# A minibinder against Thalassospira ribonuclease H

The starting design was a 69-residue minibinder that laid its β-strands and their connecting loops against ribonuclease H from Thalassospira. All structures and binding outcomes here were computational predictions, and none was measured.

Target sequence: MLTENQPVTIHTGAACRGNPGPGGWSAILRKGAREKIITGFESITTNQRMELTAAISGLKALKRPTHVVIITDSKSLADGITQWIETWQRNDWQNSSGNPVANTDLWKSLMVLNQTHQTLWEWVSARSGDTENNRADRHARQALLKNIR

Starting binder sequence: QDIDFKIVKVNDKDDENTYFLTVKTKDGEIKSAMLDGNYLELPDGKVYSLSSIGYTFEEVKELYEKSKQ

Predicted complex (target, then binder):
């Protein structure tokens, strides 16, 4: 069977005012000419949690196992899912000090989604001028700003 | 003793004592690292004391705060 070979792309964005503080997130899903933008807000959160939530929410929007490229300007998100997951699992989600890895609840959710889909993770510098990364950042900031008072 | 890491960037703060870092080795290799208190861990599981690489926890905290400006 020949299906469309274009992967879905997901650009993630996050913004947080304080750490902890109110935060917004975004995921922009694209396949060919089609696009879907998802955003959200949490009143007390961190930037790391918003980065994770953006990726999780974007992947959850896929109805079936999908070939997907996730593009993020968060080095910790990209490194976490591609380099740290195995070590965390091996150590029962504890760091070398014996403390729980922060945001383990979200990392576990992301790991399951990452295993469900055929994923490729790409890091881009926030300064790269990547148009879709800039759009994702703007949507995350807008979600944050329209919801804080 | 011969461990020579430079902190290139403090990428994220996970909680009061935990940071994601980018470090550079003497050979120029860029690596992900996690700091928890006085201990720095690499993804392969190797652990170093922060002082053995020439930093204090307070210096890392200051670098993070400075990067936010």
């Amino acid at each position: 069977m020949l299906t469309e070979n274009q992967p879905v792309t997901i650009h993630t964005g996050a913004a947080c005012r304080g750490n902890p503080g109110p935060g917004g997130w975004s995921a922009i899903l694209r396949k060919g000419a089609r696009e879907k933008i998802i955003t959200g807000f949490e009143s007390i959160t961190t930037n790391q949690r918003m980065e994770l939530t953006a990726a999780i929410s974007g992947l959850k929007a896929l109805k079936r196992p999908t070939h997907v490229v996730i593009i993020t300007d968060s080095k910790s998100l990209a490194d976490g899912i591609t380099q740290w997951i195995e070590t965390w699992q091996r150590n029962d989600w504890q760091n070398s000090s014996g403390n729980p890895v922060a945001n383990t609840d979200l990392w576990k959710s992301l790991m399951v989604l990452n295993q469900t889909h055929q994923t490729l993770w790409e890091w881009v510098s926030a300064r790269s001028g990547d148009t879709e990364n800039n759009r994702a950042d703007r949507h995350a900031r807008q979600a944050l700003l329209k919801n804080i008072r | 003793q011969d461990i020579d890491f430079k902190i290139v960037k403090v990428n994220d703060k996970d909680d009061e004592n935990t940071y994601f870092l980018t470090v550079k080795t003497k050979d120029g290799e860029i690596k992900s690292a996690m700091l928890d208190g006085n201990y720095l861990e690499l993804p392969d599981g190797k652990v170093y004391s922060l002082s053995s690489i020439g930093y204090t926890f307070e210096e890392v905290k200051e670098l993070y705060e400075k990067s936010k400006q």

Binder F20 and M34 rested on two helical tryptophans of the target, W84 and W88, with binder S32 and P43 also touching W84. Binder residues 11–14 met target K75, S76, N19 and A102, while binder D36 and E41 reached the target's N95–N99 loop. Each variant was made from the template, meaning the best design up to that point.

## The strands facing the target's tryptophans

Relative to the starting template, F20→L weakened the predicted association with the target. On strand 2, the phenylalanine had lain against target Q48, S76, W84 and W88. With leucine, the binder could not be placed reliably, so the idea that this broad patch needed an aromatic ring remained an inference.

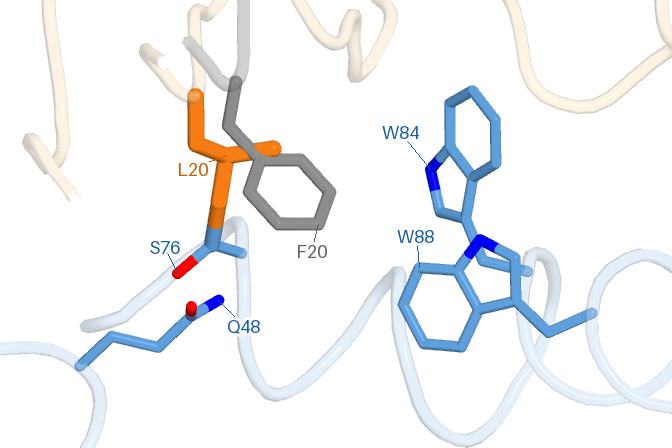
F20→L beside target Q48, S76, W84 and W88, with the old side chain gray, the new one orange and target residues blue. Only one of the repeated predictions is pictured each time, with dashes for its possible hydrogen bonds; the description keeps to bonds found in a majority of the models.

The computed outcome of L42→A was a loss of binding. This strand 4 leucine had only grazed target W84, and the alanine variant gave no dependable binding geometry. So little contact hardly explained the loss, though leucine may have supported the binder's own fold.

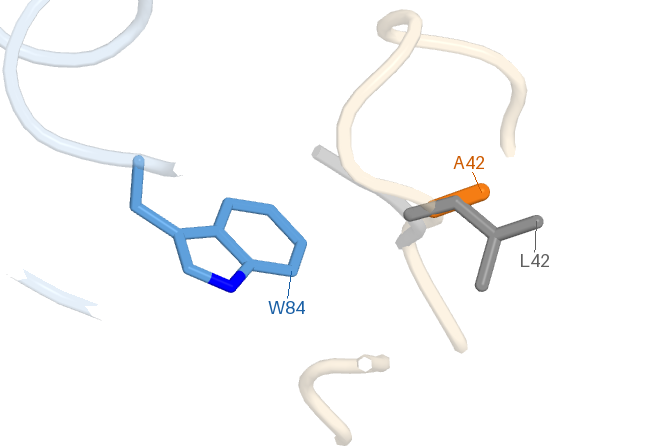
L42→A shown with target W84.

## Along the target's N95–N99 loop

With Y39→F in place, the binder was predicted to bind about as well as before. The strand 4 tyrosine had brushed target S97, and phenylalanine brushed S96 and S97. The hydroxyl apparently contributed little, and the template kept Y39.

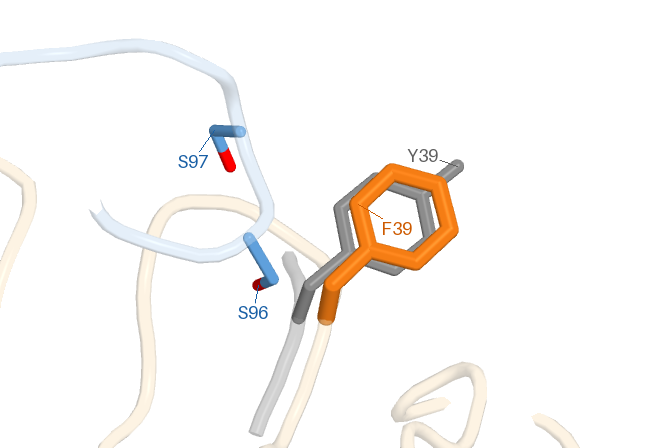
Y39→F next to target S96 and S97.

Together, D2→S and D36→S made the design a much tighter binder in the model. Binder loop position 2 had no lasting target contact with either side chain. On strand 3, D36 had hydrogen-bonded to target N95 and N99 and leaned on S97, whereas serine simply rested against N95. Binder E41 also lost its hydrogen bond to the target S96 backbone.

Shedding a carboxylate, which is costly to strip of water, may have outweighed the lost bonds, although this variant could not separate the swaps. Both entered the template.

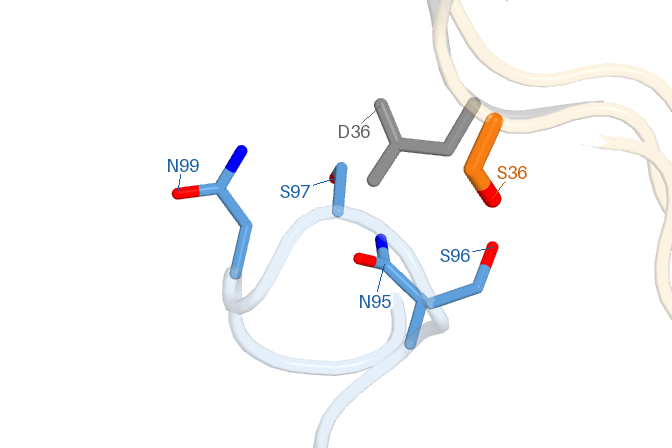
D36→S beside target N95, S96, S97 and N99.

## The polar contacts around the tryptophans

The pair N11→Q and D12→H was a large loss for predicted binding. On strand 1, N11 had sat against target K75, which glutamine scarcely reached. Histidine preserved the packing and hydrogen bond to target S76 and added contact with Q48. The larger side chains or the lost negative charge near K75 could have been responsible, but neither swap was tested alone.

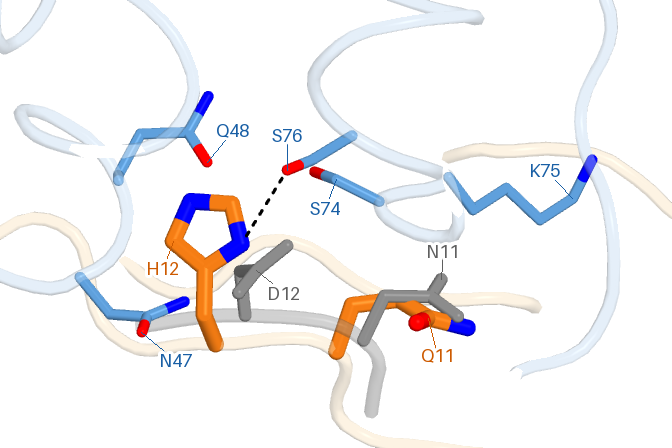
N11→Q and D12→H with target N47, Q48, S74, K75 and S76.

Relative to the template, S36→D with E41→Q weakened the modelled association. The restored aspartate formed hydrogen bonds to target N95 and S97, and binder D12 gained one to the target S76 backbone. On strand 4, glutamine touched target W84 and S96 just as glutamate had. The extra hydrogen bonds did not add up to a better design, and the pair was dropped.

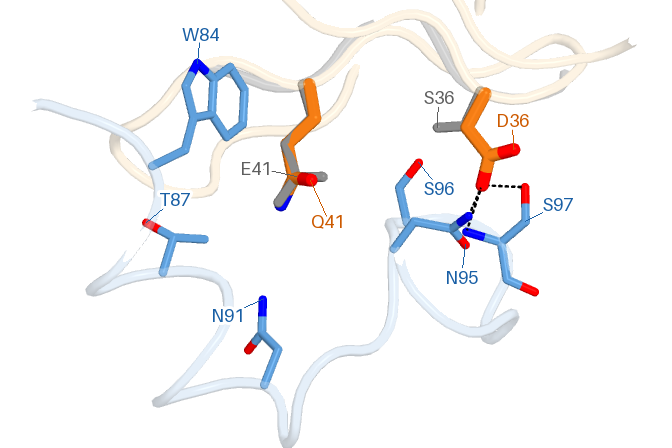
S36→D and E41→Q near target W84, N95, S96 and S97.

The predicted outcome of K13→Q with D14→R was a severe loss of binding. In this binder loop, K13 had lightly touched target N19 and Q48, and D14 had rested on target A102. No trustworthy complex emerged for the variant. Reversing the charge and adding bulk at position 14 was a possible cause, but could not be separated from removing the lysine.

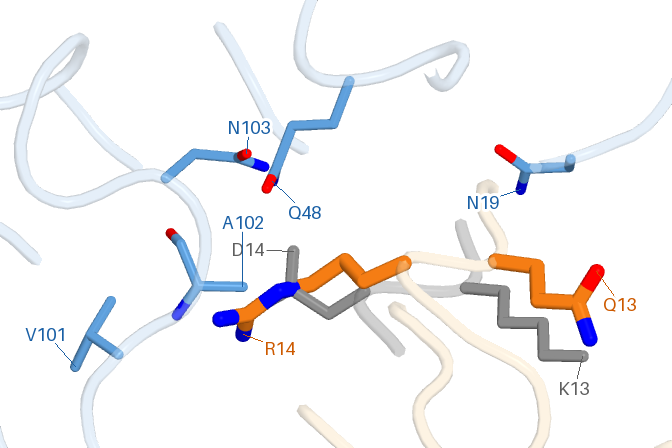
K13→Q and D14→R with target N19, Q48, V101, A102 and N103.

With E41→Q alone, the binder was expected to bind better, and the swap joined the template. Contact with target W84 and S96 persisted, and binder Y39 gained a backbone hydrogen bond to S96. A neutral amide may have suited the tryptophan's surroundings better than a charge. This variant differed from the earlier S36→D and E41→Q pair only at position 36, which identified aspartate as that pair's liability.

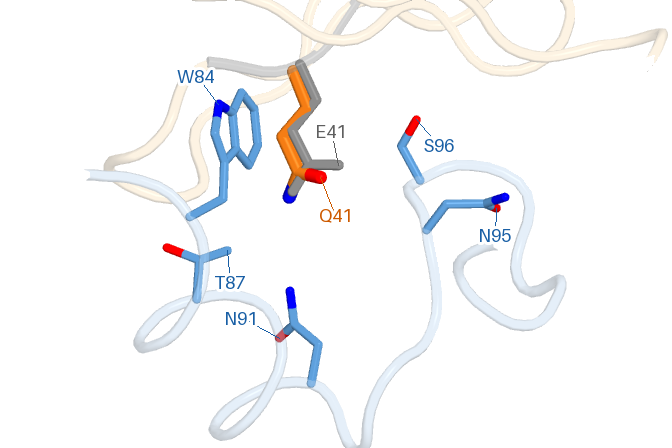
E41→Q among target W84, T87, N91, N95 and S96.

## The helical face around target W84

Combining T18→L with P43→Y was a major setback for computed binding. T18, on strand 2, had only skimmed target N95. P43, in a loop, had nestled against target Q83 and W84, with its backbone hydrogen-bonded to T87. The variant's placement was too uncertain to interpret, so the proline's closer involvement made its removal only the likelier suspect.

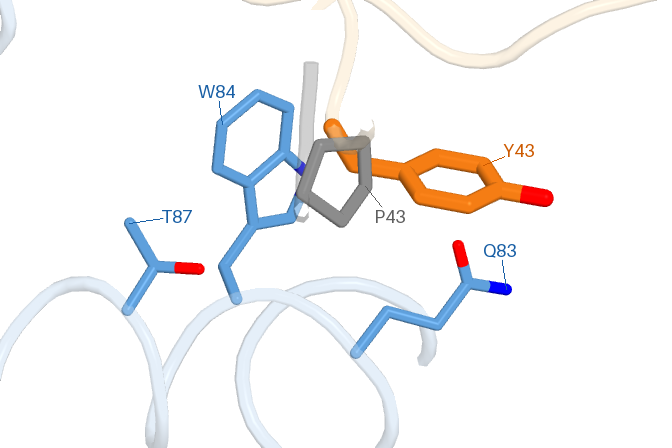
P43→Y beside target Q83, W84 and T87.

P43→I made the design a much looser binder in the prediction. Isoleucine touched target D79, Q83 and W84, but the backbone bond to T87 disappeared, as did the contacts of binder Y39 and Q41 with target S96. Proline restricts the backbone, and it may have held the loop and neighboring strand in position.

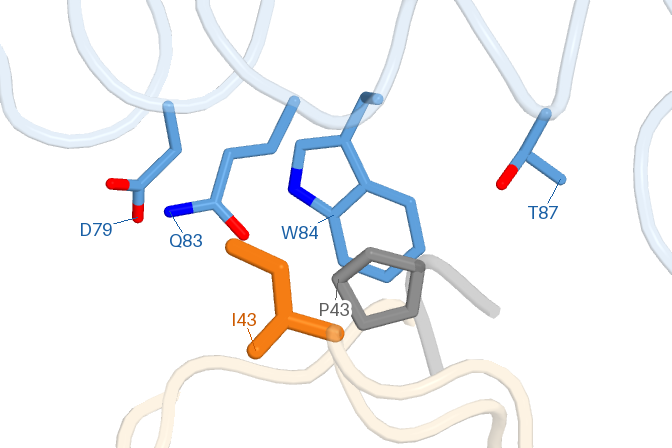
P43→I with target D79, Q83, W84 and T87.

Repeated on the updated template, F20→L greatly weakened the predicted association. Phenylalanine had contacted target S76 and W88, while leucine contacted K75 and S76. Binder Y39 gained packing against target S96, but binder D14 lost its contact with target A102. Both tests of this swap were consistent with a need for a ring long enough to reach W88.

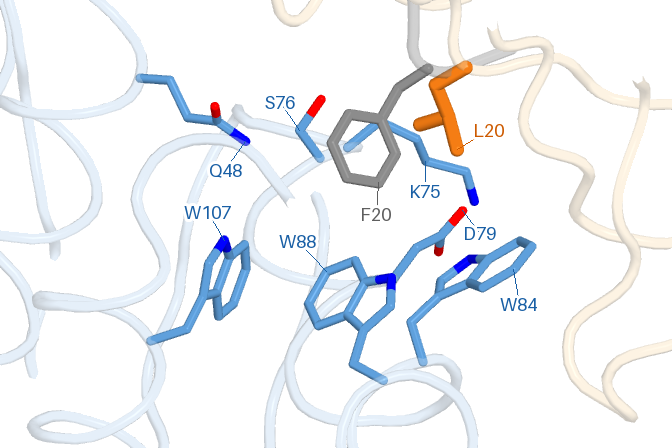
F20→L near target Q48, K75, S76, W84 and W88.

The modelled outcome of M34→F was a large loss of binding. The strand 3 methionine had spanned target W84 and W88, whereas phenylalanine met only W84. Binder D14 lost a hydrogen bond to target Q48, and binder Y39 and Q41 lost their hold on target S96. A rigid ring probably could not follow the surface as the flexible methionine had.

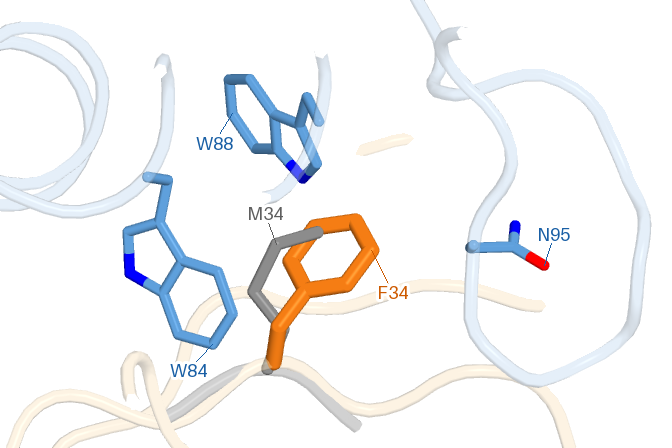
M34→F beside target W84, W88 and N95.

With K13→Y and Q41→W in place, the binder was predicted to bind far worse. Y13 made a backbone hydrogen bond to target N19. Tryptophan kept the contacts with target W84 and S96 and spread onto T87, W88, N91, Q94 and N95, while binder D14 lost its bond to target Q48. The wider footprint did not explain the decline, and neither swap could be blamed individually.

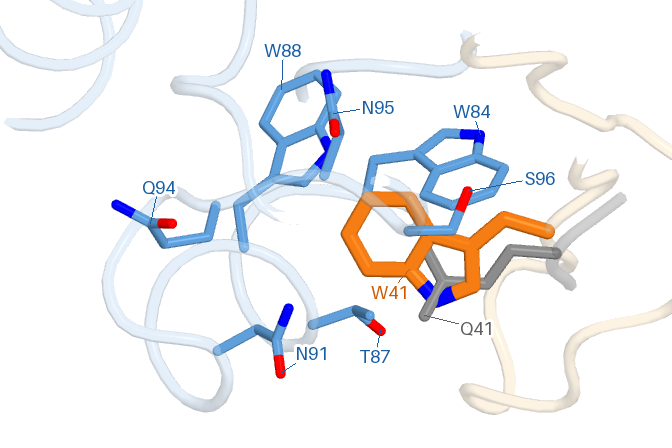
Q41→W among target W84, T87, W88, N91, Q94, N95 and S96.

## Binder strand 1 and its adjoining loop

F5→Y left the binder neither appreciably tighter nor looser in the model. Neither ring made sustained contact with the target from this strand 1 position, so the added hydroxyl presumably had no partner there. The template retained F5.

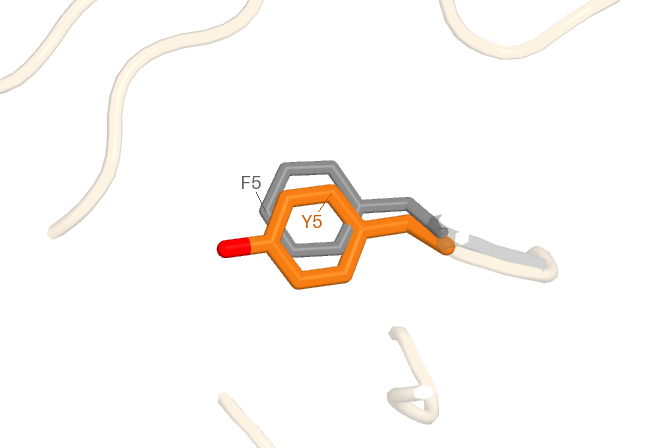
F5→Y, with no target residue close enough to be drawn.

D14→P was a gain for predicted binding and was carried forward. Proline traded the hydrogen bond to target Q48 for packing against it and stayed on target A102. Binder K13 gained a backbone hydrogen bond to target N19, binder D15 reached A102, and binder F20 regained contact with target W84. The proline may have steadied the loop in a shape that seated its neighbors well.

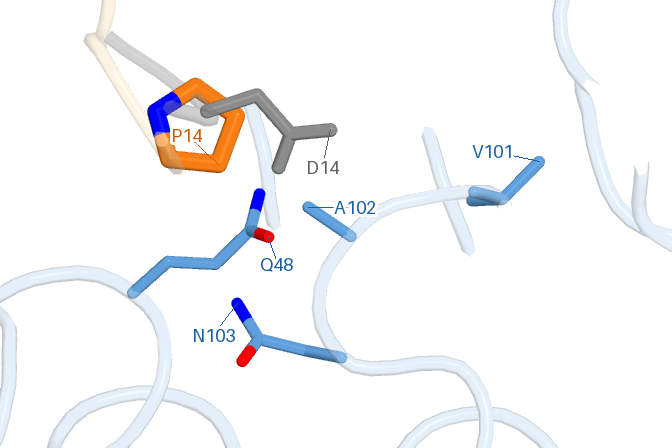
D14→P beside target Q48, V101, A102 and N103.

## Binder strands 3 and 4

Relative to the template, M34→Y with S36→Q weakened the computed association. Tyrosine kept both target tryptophans, gave up N95 and hydrogen-bonded to the target A102 backbone. Glutamine bonded to target N95 and N99 but lacked the backbone bond that S36 had by then made to target S97. Binder P14 and D15 came off A102, and binder Y39 lost its bond to target S96. The larger pair seemed to make new contacts at the expense of existing ones.

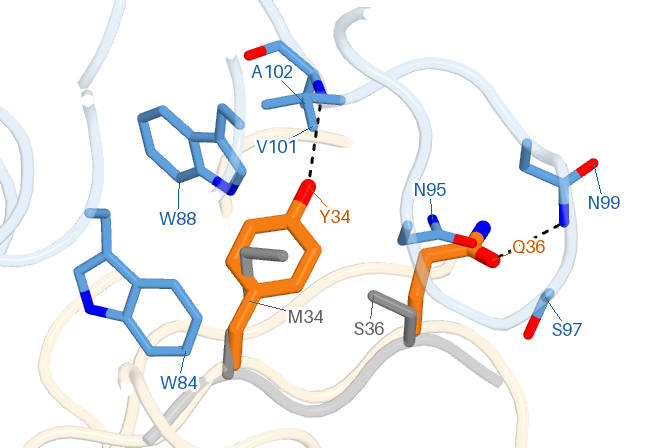
M34→Y and S36→Q with target W84, W88, N95, S97, N99 and A102.

The predicted outcome of L42→F with K68→L was no real change in binding. Position 42 still only grazed target W84, and position 68, on the binder's helix, had no persistent target contact before or after. Binder Y39 lost its backbone bond to target S96, suggesting that this bond was not decisive by itself. Neither swap was kept.

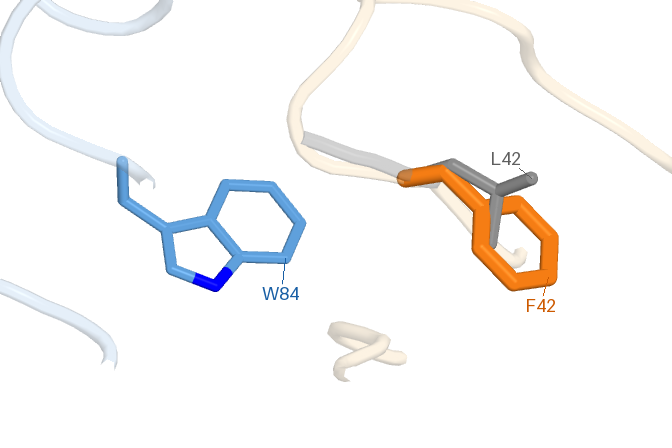
L42→F shown with target W84.

## The whole interface

The best design carried D2→S, D14→P, D36→S and E41→Q. It was predicted to bind far better than the starting design, and its interface was modelled with confidence.

Final binder sequence: QSIDFKIVKVNDKPDENTYFLTVKTKDGEIKSAMLSGNYLQLPDGKVYSLSSIGYTFEEVKELYEKSKQ

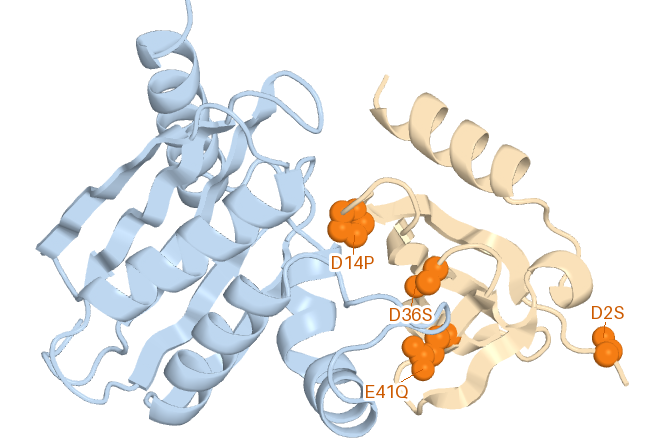
The final complex, with the target pale blue, the binder pale orange and the side chains that differ from the start as orange spheres.

The predictions favored a binder that covered target W84 and W88 with an aromatic ring at position 20 and a flexible methionine at 34. They also favored proline in both contacting loops, at 43 against target Q83 and W84, and at 14 against target Q48 and A102. Beside the target's N95–N99 loop, neutral polar side chains were preferred to acids, with a small serine at 36 and glutamine at 41. Binder N11 and D12 were best left on target K75 and S76, though they were only tested together. Binder S32 hydrogen-bonded to target D79 and W84 but was never varied.

Conservative swaps at binder positions 5 and 39 were tolerated, and position 42 accepted phenylalanine, in a paired swap, but not alanine. The predictions argued against shrinking F20, replacing P43 or restoring aspartate at 36. They also disfavored the variants with a ring at 34, tryptophan at 41 or arginine at 14, although most of those carried a second swap. Added contacts or hydrogen bonds alone were a poor guide to predicted binding.